An arginine on a β-strand lay at the heart of this site, met by side chains from both the heavy chain (HC) and the light chain (LC) of an antibody Fv. It belonged to the target, a PH domain-containing protein from Micromonosporaceae. All structures here were modeled, so read every effect on binding as a prediction rather than a measurement.

Target sequence: MVDGGFSTRGGVAYVDPGLRSWGQGSQPYRSATWPFARLRVGASGITVSSLFGDFRVTRTNLVSISRIGRIPVLADGVKFVRNDHDEAVIFWAFRAGTVVDELRRRAWTVEGSP

Starting antibody: VH: QVQLQESGPGLVKPSETLSLTCTVSGFSAPNYEDHWVRQAPGKGLEWLGVIFSNGGTYYNTPFTSRLTISVDTSKNQFSLKLSSVTAADTAVYYCAREELEGIDHWGQGTLVTVSS VL: EIVLTQSPDFQSVTPKEKVTITCRASQSIRSDLHWYQQKPDQSPKLLIKHASTLHSGIPSRFSGSGSGTDFTLTINSLEAEDAATYYCQQSLLLPYTFGQGTKLEIK

Numbering runs sequentially along each chain and follows no antibody convention. Antibody residues carry the prefix HC or LC.

That central arginine was target R38, and it had two more for company, R9 and R40. Around this basic cluster the target offered nonpolar surfaces, including F6 on a strand and W34, P35, F36, L51 and F94 in loops. Each trial made a swap in the parent sequence, meaning the best design up to that point, and was judged against it.

## Trial 1: LC Y96->W

The swap LC Y96->W, in CDR-L3, was predicted to impair binding severely. The tyrosine had formed hydrogen bonds with target R9 and R38, whereas the tryptophan variant could not be placed reliably on the target. Tryptophan is bulkier and has no hydroxyl to accept a hydrogen bond from arginine, and either difference could account for the loss. The parent sequence kept its tyrosine.

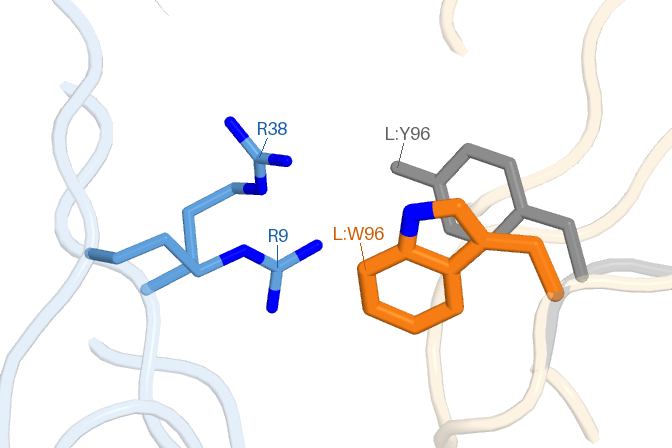
LC Y96->W beside target R9 and R38, with the old side chain in gray, the new one in orange and target residues in blue. Only one of the repeated predictions is pictured each time, with dashes for its possible hydrogen bonds; only those that persist from model to model count as bonds in the text.

## Trial 2: HC E33->R

In CDR-H1, HC E33->R was predicted to be highly damaging. The glutamate had rested against target R9 and formed salt bridges with both R9 and R38. No dependable bound structure emerged for the variant. Reversing the charge presumably turned attraction to these arginines into repulsion, and the swap was dropped.

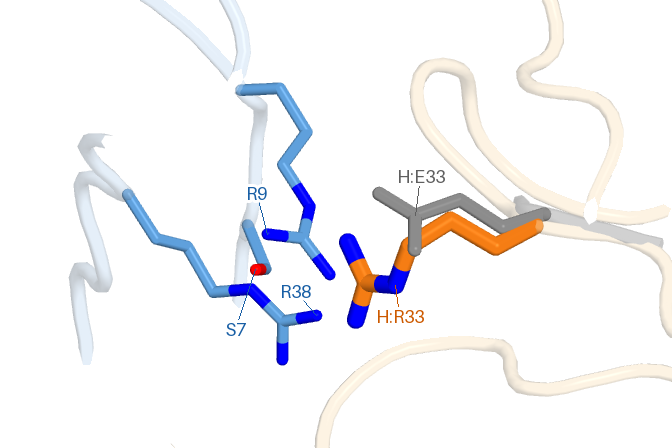
HC E33->R, with the variant laid onto the earlier design's pose, near target S7, R9 and R38.

## Trial 3: HC N54->E

HC N54->E, in CDR-H2, was predicted to improve binding. The asparagine had leaned on target W34 and F94, while the glutamate made a hydrogen bond to target T8. Its extra length may have brought an acceptor within reach of the threonine, and its charge plausibly suited the basic surroundings. The gain came even though LC D32 lost its salt bridge to target R40. HC E54 entered the parent sequence.

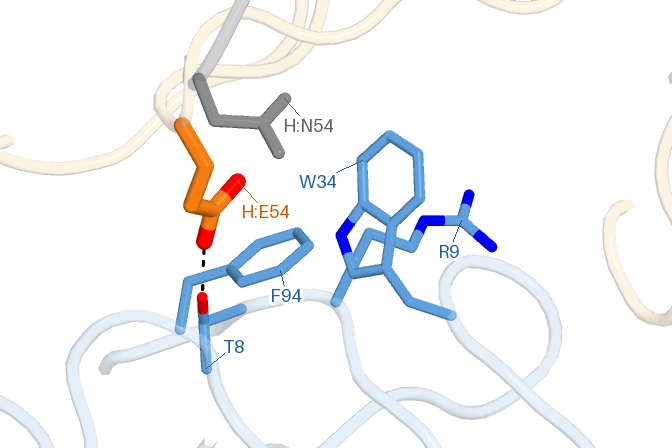
HC N54->E among target T8, R9, W34 and F94.

## Trial 4: LC S91->D

Placing an acid in CDR-L3 with LC S91->D was predicted to be advantageous. The serine had made no consistent contact with the target, but the aspartate formed a salt bridge with target R40. That arginine had just lost its pairing with LC D32, so supplying a new countercharge was the likely source of the benefit. LC D91 was carried forward alongside HC E54.

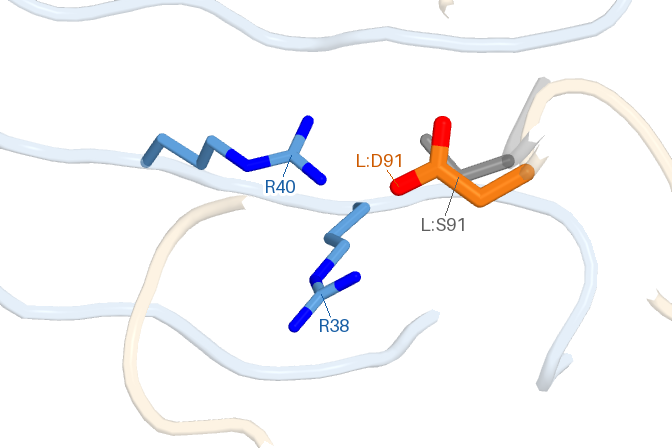
LC S91->D with target R38 and R40.

## Trial 5: HC E54->Y

Back in CDR-H2, HC E54->Y was predicted to impair binding greatly. In the current parent sequence, the glutamate hydrogen-bonded to target T8 and the backbone of R9, and lay against F94. The tyrosine variant had no trustworthy placement. Nearby aromatic residues can make another ring look attractive, but this one removed the charge and probably could not reproduce the polar contacts. The glutamate stayed.

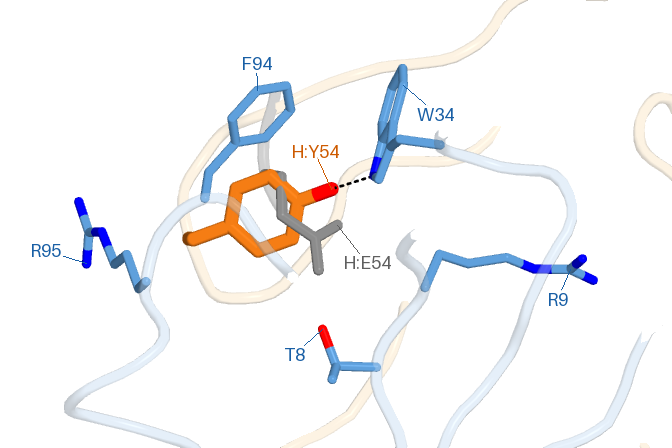
HC E54->Y near target T8, R9, W34, F94 and R95.

## Trial 6: HC L100->E

The CDR-H3 swap HC L100->E was predicted to be severely damaging. The leucine had nestled against target G5, F6 and R40, with its backbone hydrogen-bonded to R40. With glutamate, the model gave no convincing complex. Despite the neighboring arginine, this spot seemed to call for nonpolar packing, and partly burying a carboxylate carries the cost of stripping away its water. The parent sequence was unchanged.

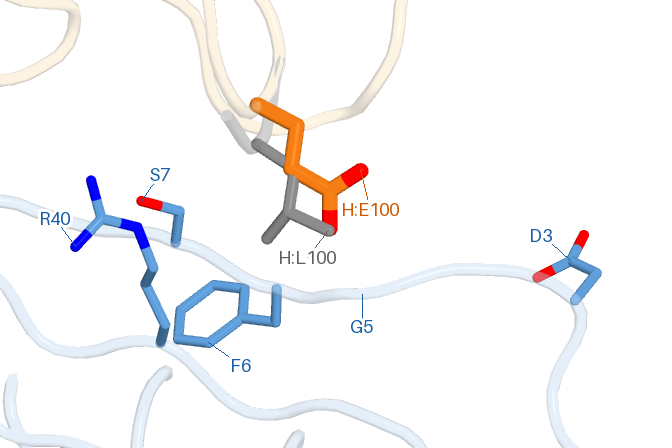
HC L100->E with target D3, G5, F6, S7 and R40.

## Trial 7: HC F52->I

HC F52->I kept this CDR-H2 position hydrophobic and was predicted to impair binding sharply. The phenylalanine had lain against target R9, W34 and P35, while the isoleucine variant could not be positioned with confidence. A flat aromatic face pairs well with arginine, tryptophan and proline, and a shorter, branched side chain probably could not cover the same surface. The swap was set aside.

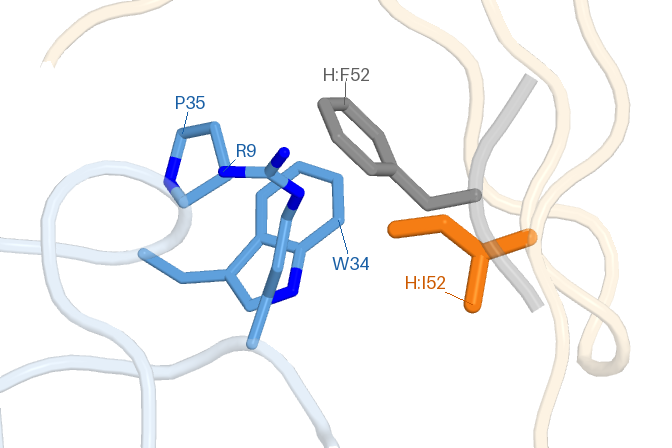
HC F52->I beside target R9, W34 and P35.

## Trial 8: HC L100->Y

Introducing a ring into CDR-H3 through HC L100->Y was predicted to improve binding. The tyrosine preserved the leucine's contacts with target G5, F6 and R40, including the backbone hydrogen bond to R40, and it also reached V41. The larger side chain apparently filled this patch more completely without bringing a charge into it. HC Y100 joined HC E54 and LC D91 in the parent sequence.

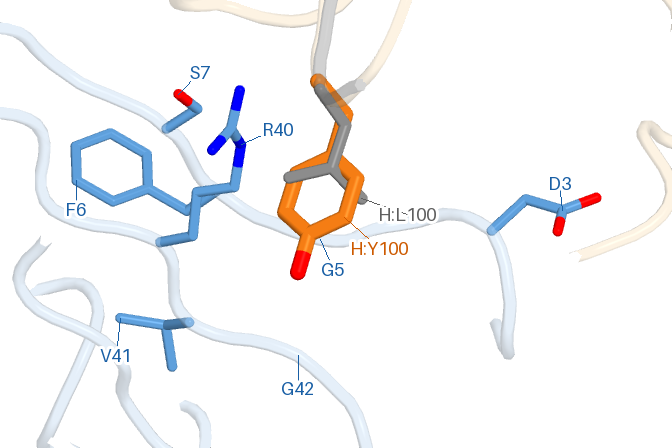
HC L100->Y among target D3, G5, F6, S7, R40, V41 and G42.

## Trial 9: HC E54->L

HC E54->L was predicted to be damaging. Leucine maintained this CDR-H2 position's contact with target F94 and added one with R95, but it could not hydrogen-bond to T8. HC N31 also lost its hydrogen bond to the backbone of target S7. Taken with the asparagine and tyrosine results, this suggested that an acidic group reaching T8 was worth more here than packing alone. Glutamate was retained.

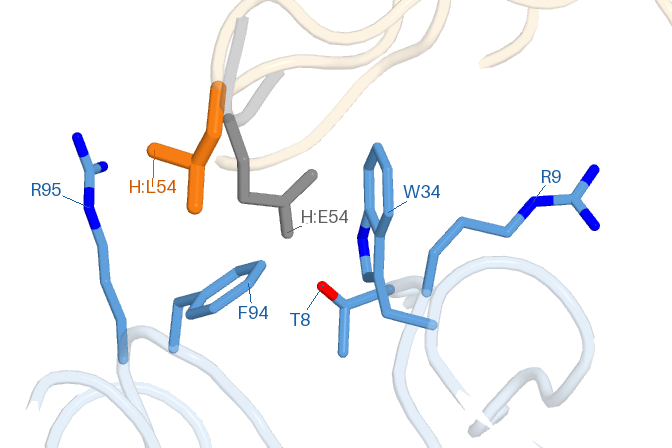
HC E54->L near target T8, R9, W34, F94 and R95.

## Trial 10: HC N31->I

In CDR-H1, HC N31->I was predicted to impair binding by a wide margin. The asparagine had touched target F6 while hydrogen-bonding to T8 and the backbone of S7. Isoleucine still met F6, but traded those bonds for contacts with target T98, V99 and E102.

The changes spread beyond the swapped residue. HC P30 gained contact with target E102, HC E54 met target R95, and the backbone hydrogen bond of HC Y100 moved from target R40 to S7. HC E33 lost both its packing and its salt bridge with target R9. The added contacts apparently could not repay the disrupted polar ones, and the variant was discarded.

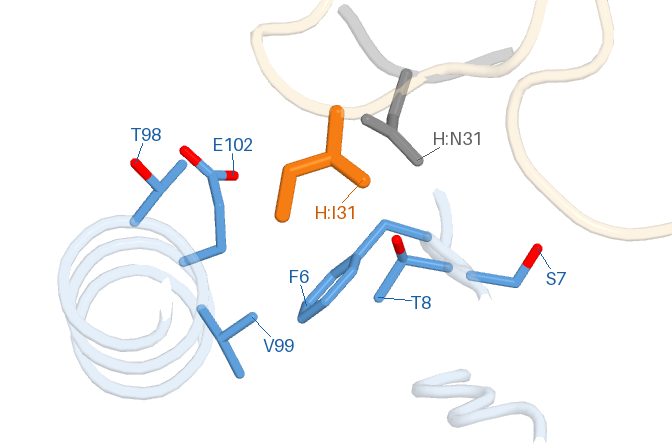
HC N31->I with target F6, S7, T8, T98, V99 and E102.

## Trial 11: HC N31->L

At the same position, HC N31->L was predicted to impair binding, though less than isoleucine had. Leucine lay against target F6, T8 and T98, without the asparagine's hydrogen bonds. HC P30 picked up target T98 and E102, and HC E54 switched its hydrogen bond from target T8 to W34. HC Y100 lost its backbone bond to target R40.

HC E33 no longer packed against target R9 but kept the salt bridge, which may explain the milder penalty. Both swaps suggested that the asparagine helped align the heavy chain with the target strand, and it remained in the parent sequence.

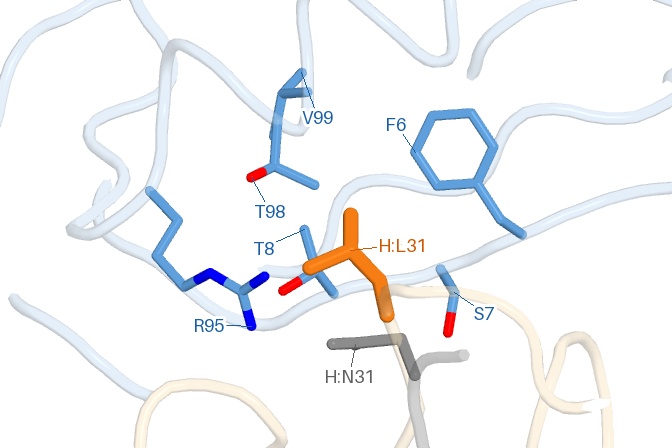
HC N31->L with target F6, S7, T8, R95, T98 and V99.

## Trial 12: HC G56->L

Adding a side chain in CDR-H2 with HC G56->L was predicted to be damaging. Glycine had only grazed target W34, whereas leucine settled against W34 and F94. Nearby, however, HC E54 lost its hydrogen bond to target T8. The added bulk, or the loss of glycine's backbone freedom, may have shifted the loop. The swap was not carried forward.

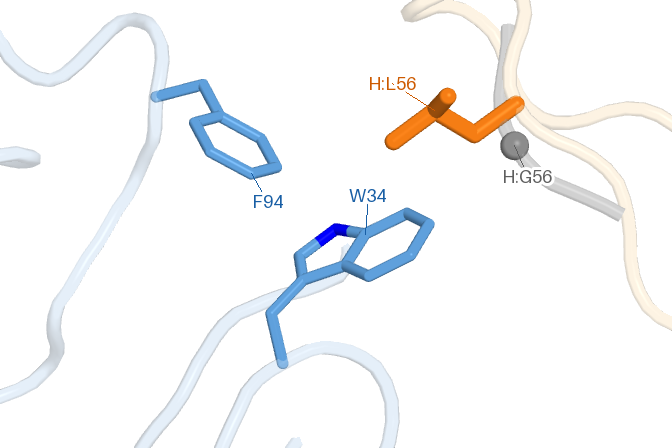
HC G56->L beside target W34 and F94.

## Trial 13: LC R30->F

LC R30->F, in CDR-L1, was predicted to be tolerated, leaving binding about the same. The arginine had hydrogen-bonded to the backbone of target S50, rested on G53 and D54, and formed a salt bridge with D54. Phenylalanine instead lay against target F52 and G53. The contacts alone did not explain the tie, although new packing may have offset the lost polar bonds. With no clear gain, the parent sequence kept arginine.

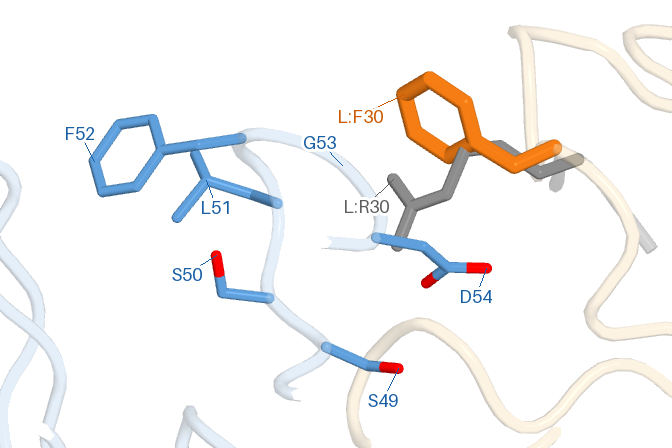
LC R30->F alongside the target stretch from S49 to D54.

## Trial 14: HC E98->D

Shortening an acid in CDR-H3 with HC E98->D was predicted to be highly damaging. The glutamate had formed a salt bridge with target R38, and the aspartate variant yielded no reliable binding arrangement. Since the charge was unchanged, reach was the likeliest issue: one methylene less can leave a carboxylate too far from its partner. Glutamate stayed in place.

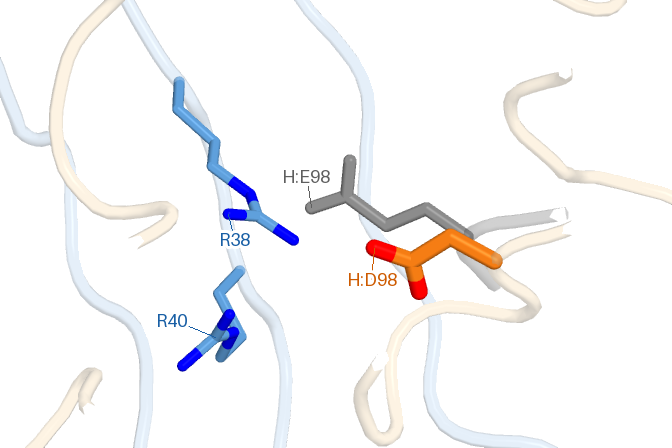
HC E98->D with target R38 and R40.

## Trial 15: HC Y100->F

HC Y100->F was predicted to be essentially neutral for binding. Like tyrosine, phenylalanine at this CDR-H3 position contacted target G5, F6, R40 and V41 and kept the backbone hydrogen bond to R40. Because the swap removed only the hydroxyl, it pointed to the ring as the source of the earlier gain over leucine. The parent sequence retained tyrosine.

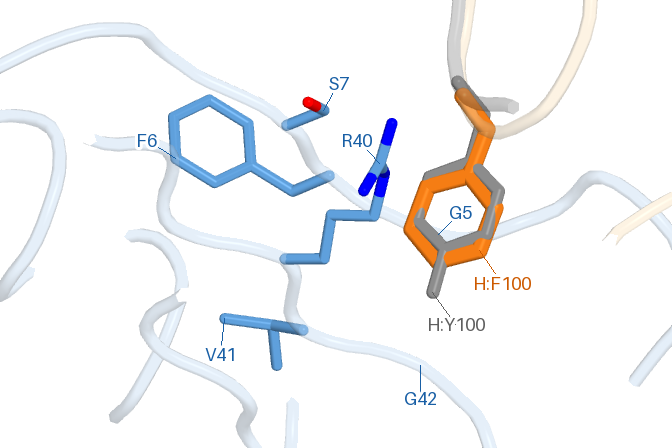
HC Y100->F among target G5, F6, S7, R40, V41 and G42.

## Trial 16: HC F52->Y

Adding a hydroxyl in CDR-H2 through HC F52->Y was predicted to impair binding. Tyrosine touched target R9, W34 and P35 just as phenylalanine had, and LC L94 gained a contact with target P35, so the contacts offered no explanation. The hydroxyl may have been awkward to accommodate. Keeping a ring was less costly than changing to isoleucine had been, but phenylalanine stayed.

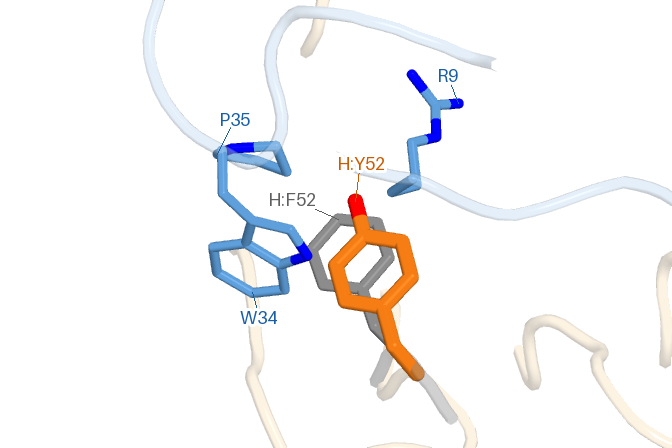
HC F52->Y beside target R9, W34 and P35.

## Trial 17: HC E98->Y

The CDR-H3 swap HC E98->Y was predicted to impair binding severely. Tyrosine lay against target R38 and hydrogen-bonded to R40, but the glutamate's salt bridge to R38 was gone.

The light chain gained contacts: LC D32 formed a salt bridge with target R40, LC D91 made a backbone hydrogen bond to target R9, and LC L94 touched target P35. Meanwhile HC N31 lost its bond to the target S7 backbone, and HC E33 and HC E54 lost their packing against target R9 and F94, respectively. Together with the aspartate result, this implied that the position needed both glutamate's charge and its length. The swap was rejected.

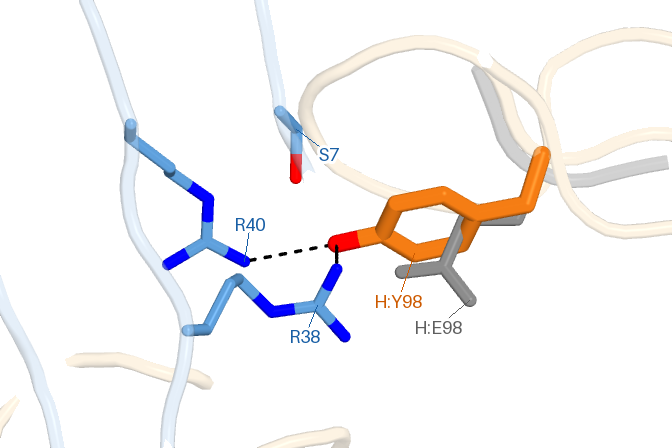
HC E98->Y with target S7, R38 and R40.

## The resulting design and the target's preferences

The best design of the series carried HC N54->E + LC S91->D + HC L100->Y, a combination predicted to improve binding greatly over the starting antibody. Its interface was modeled with moderate confidence.

Final antibody: VH: QVQLQESGPGLVKPSETLSLTCTVSGFSAPNYEDHWVRQAPGKGLEWLGVIFSEGGTYYNTPFTSRLTISVDTSKNQFSLKLSSVTAADTAVYYCAREEYEGIDHWGQGTLVTVSS VL: EIVLTQSPDFQSVTPKEKVTITCRASQSIRSDLHWYQQKPDQSPKLLIKHASTLHSGIPSRFSGSGSGTDFTLTINSLEAEDAATYYCQQDLLLPYTFGQGTKLEIK

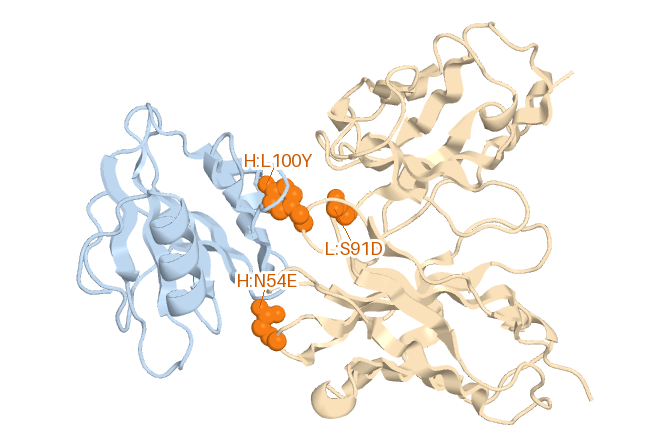
The whole final complex, with the target in pale blue, the antibody in pale orange and the changed side chains HC E54, HC Y100 and LC D91 as orange spheres.

The predictions favored a binder that met the target's arginines with well-placed acids: HC E33 for R9 and R38, HC E98 for R38, and LC D91 for R40, supported by the hydrogen bonds of LC Y96. They also favored aromatic rings beside that network, with phenylalanine at HC 52 against target R9, W34 and P35, and either tyrosine or phenylalanine at HC 100 against target G5, F6, R40 and V41. Along target S7 and T8, they preferred the hydrogen-bonding side chains of HC N31 and HC E54. LC 30 was more permissive, accepting arginine or phenylalanine.

The same predictions argued against reversing the charge at HC 33, shortening or neutralizing the acid at HC 98, putting an acid at HC 100, or altering the rings at HC 52 and LC 96. They also disfavored hydrophobic bulk at HC 31, HC 54 and HC 56, where any extra packing came at the expense of hydrogen bonds to the target strand.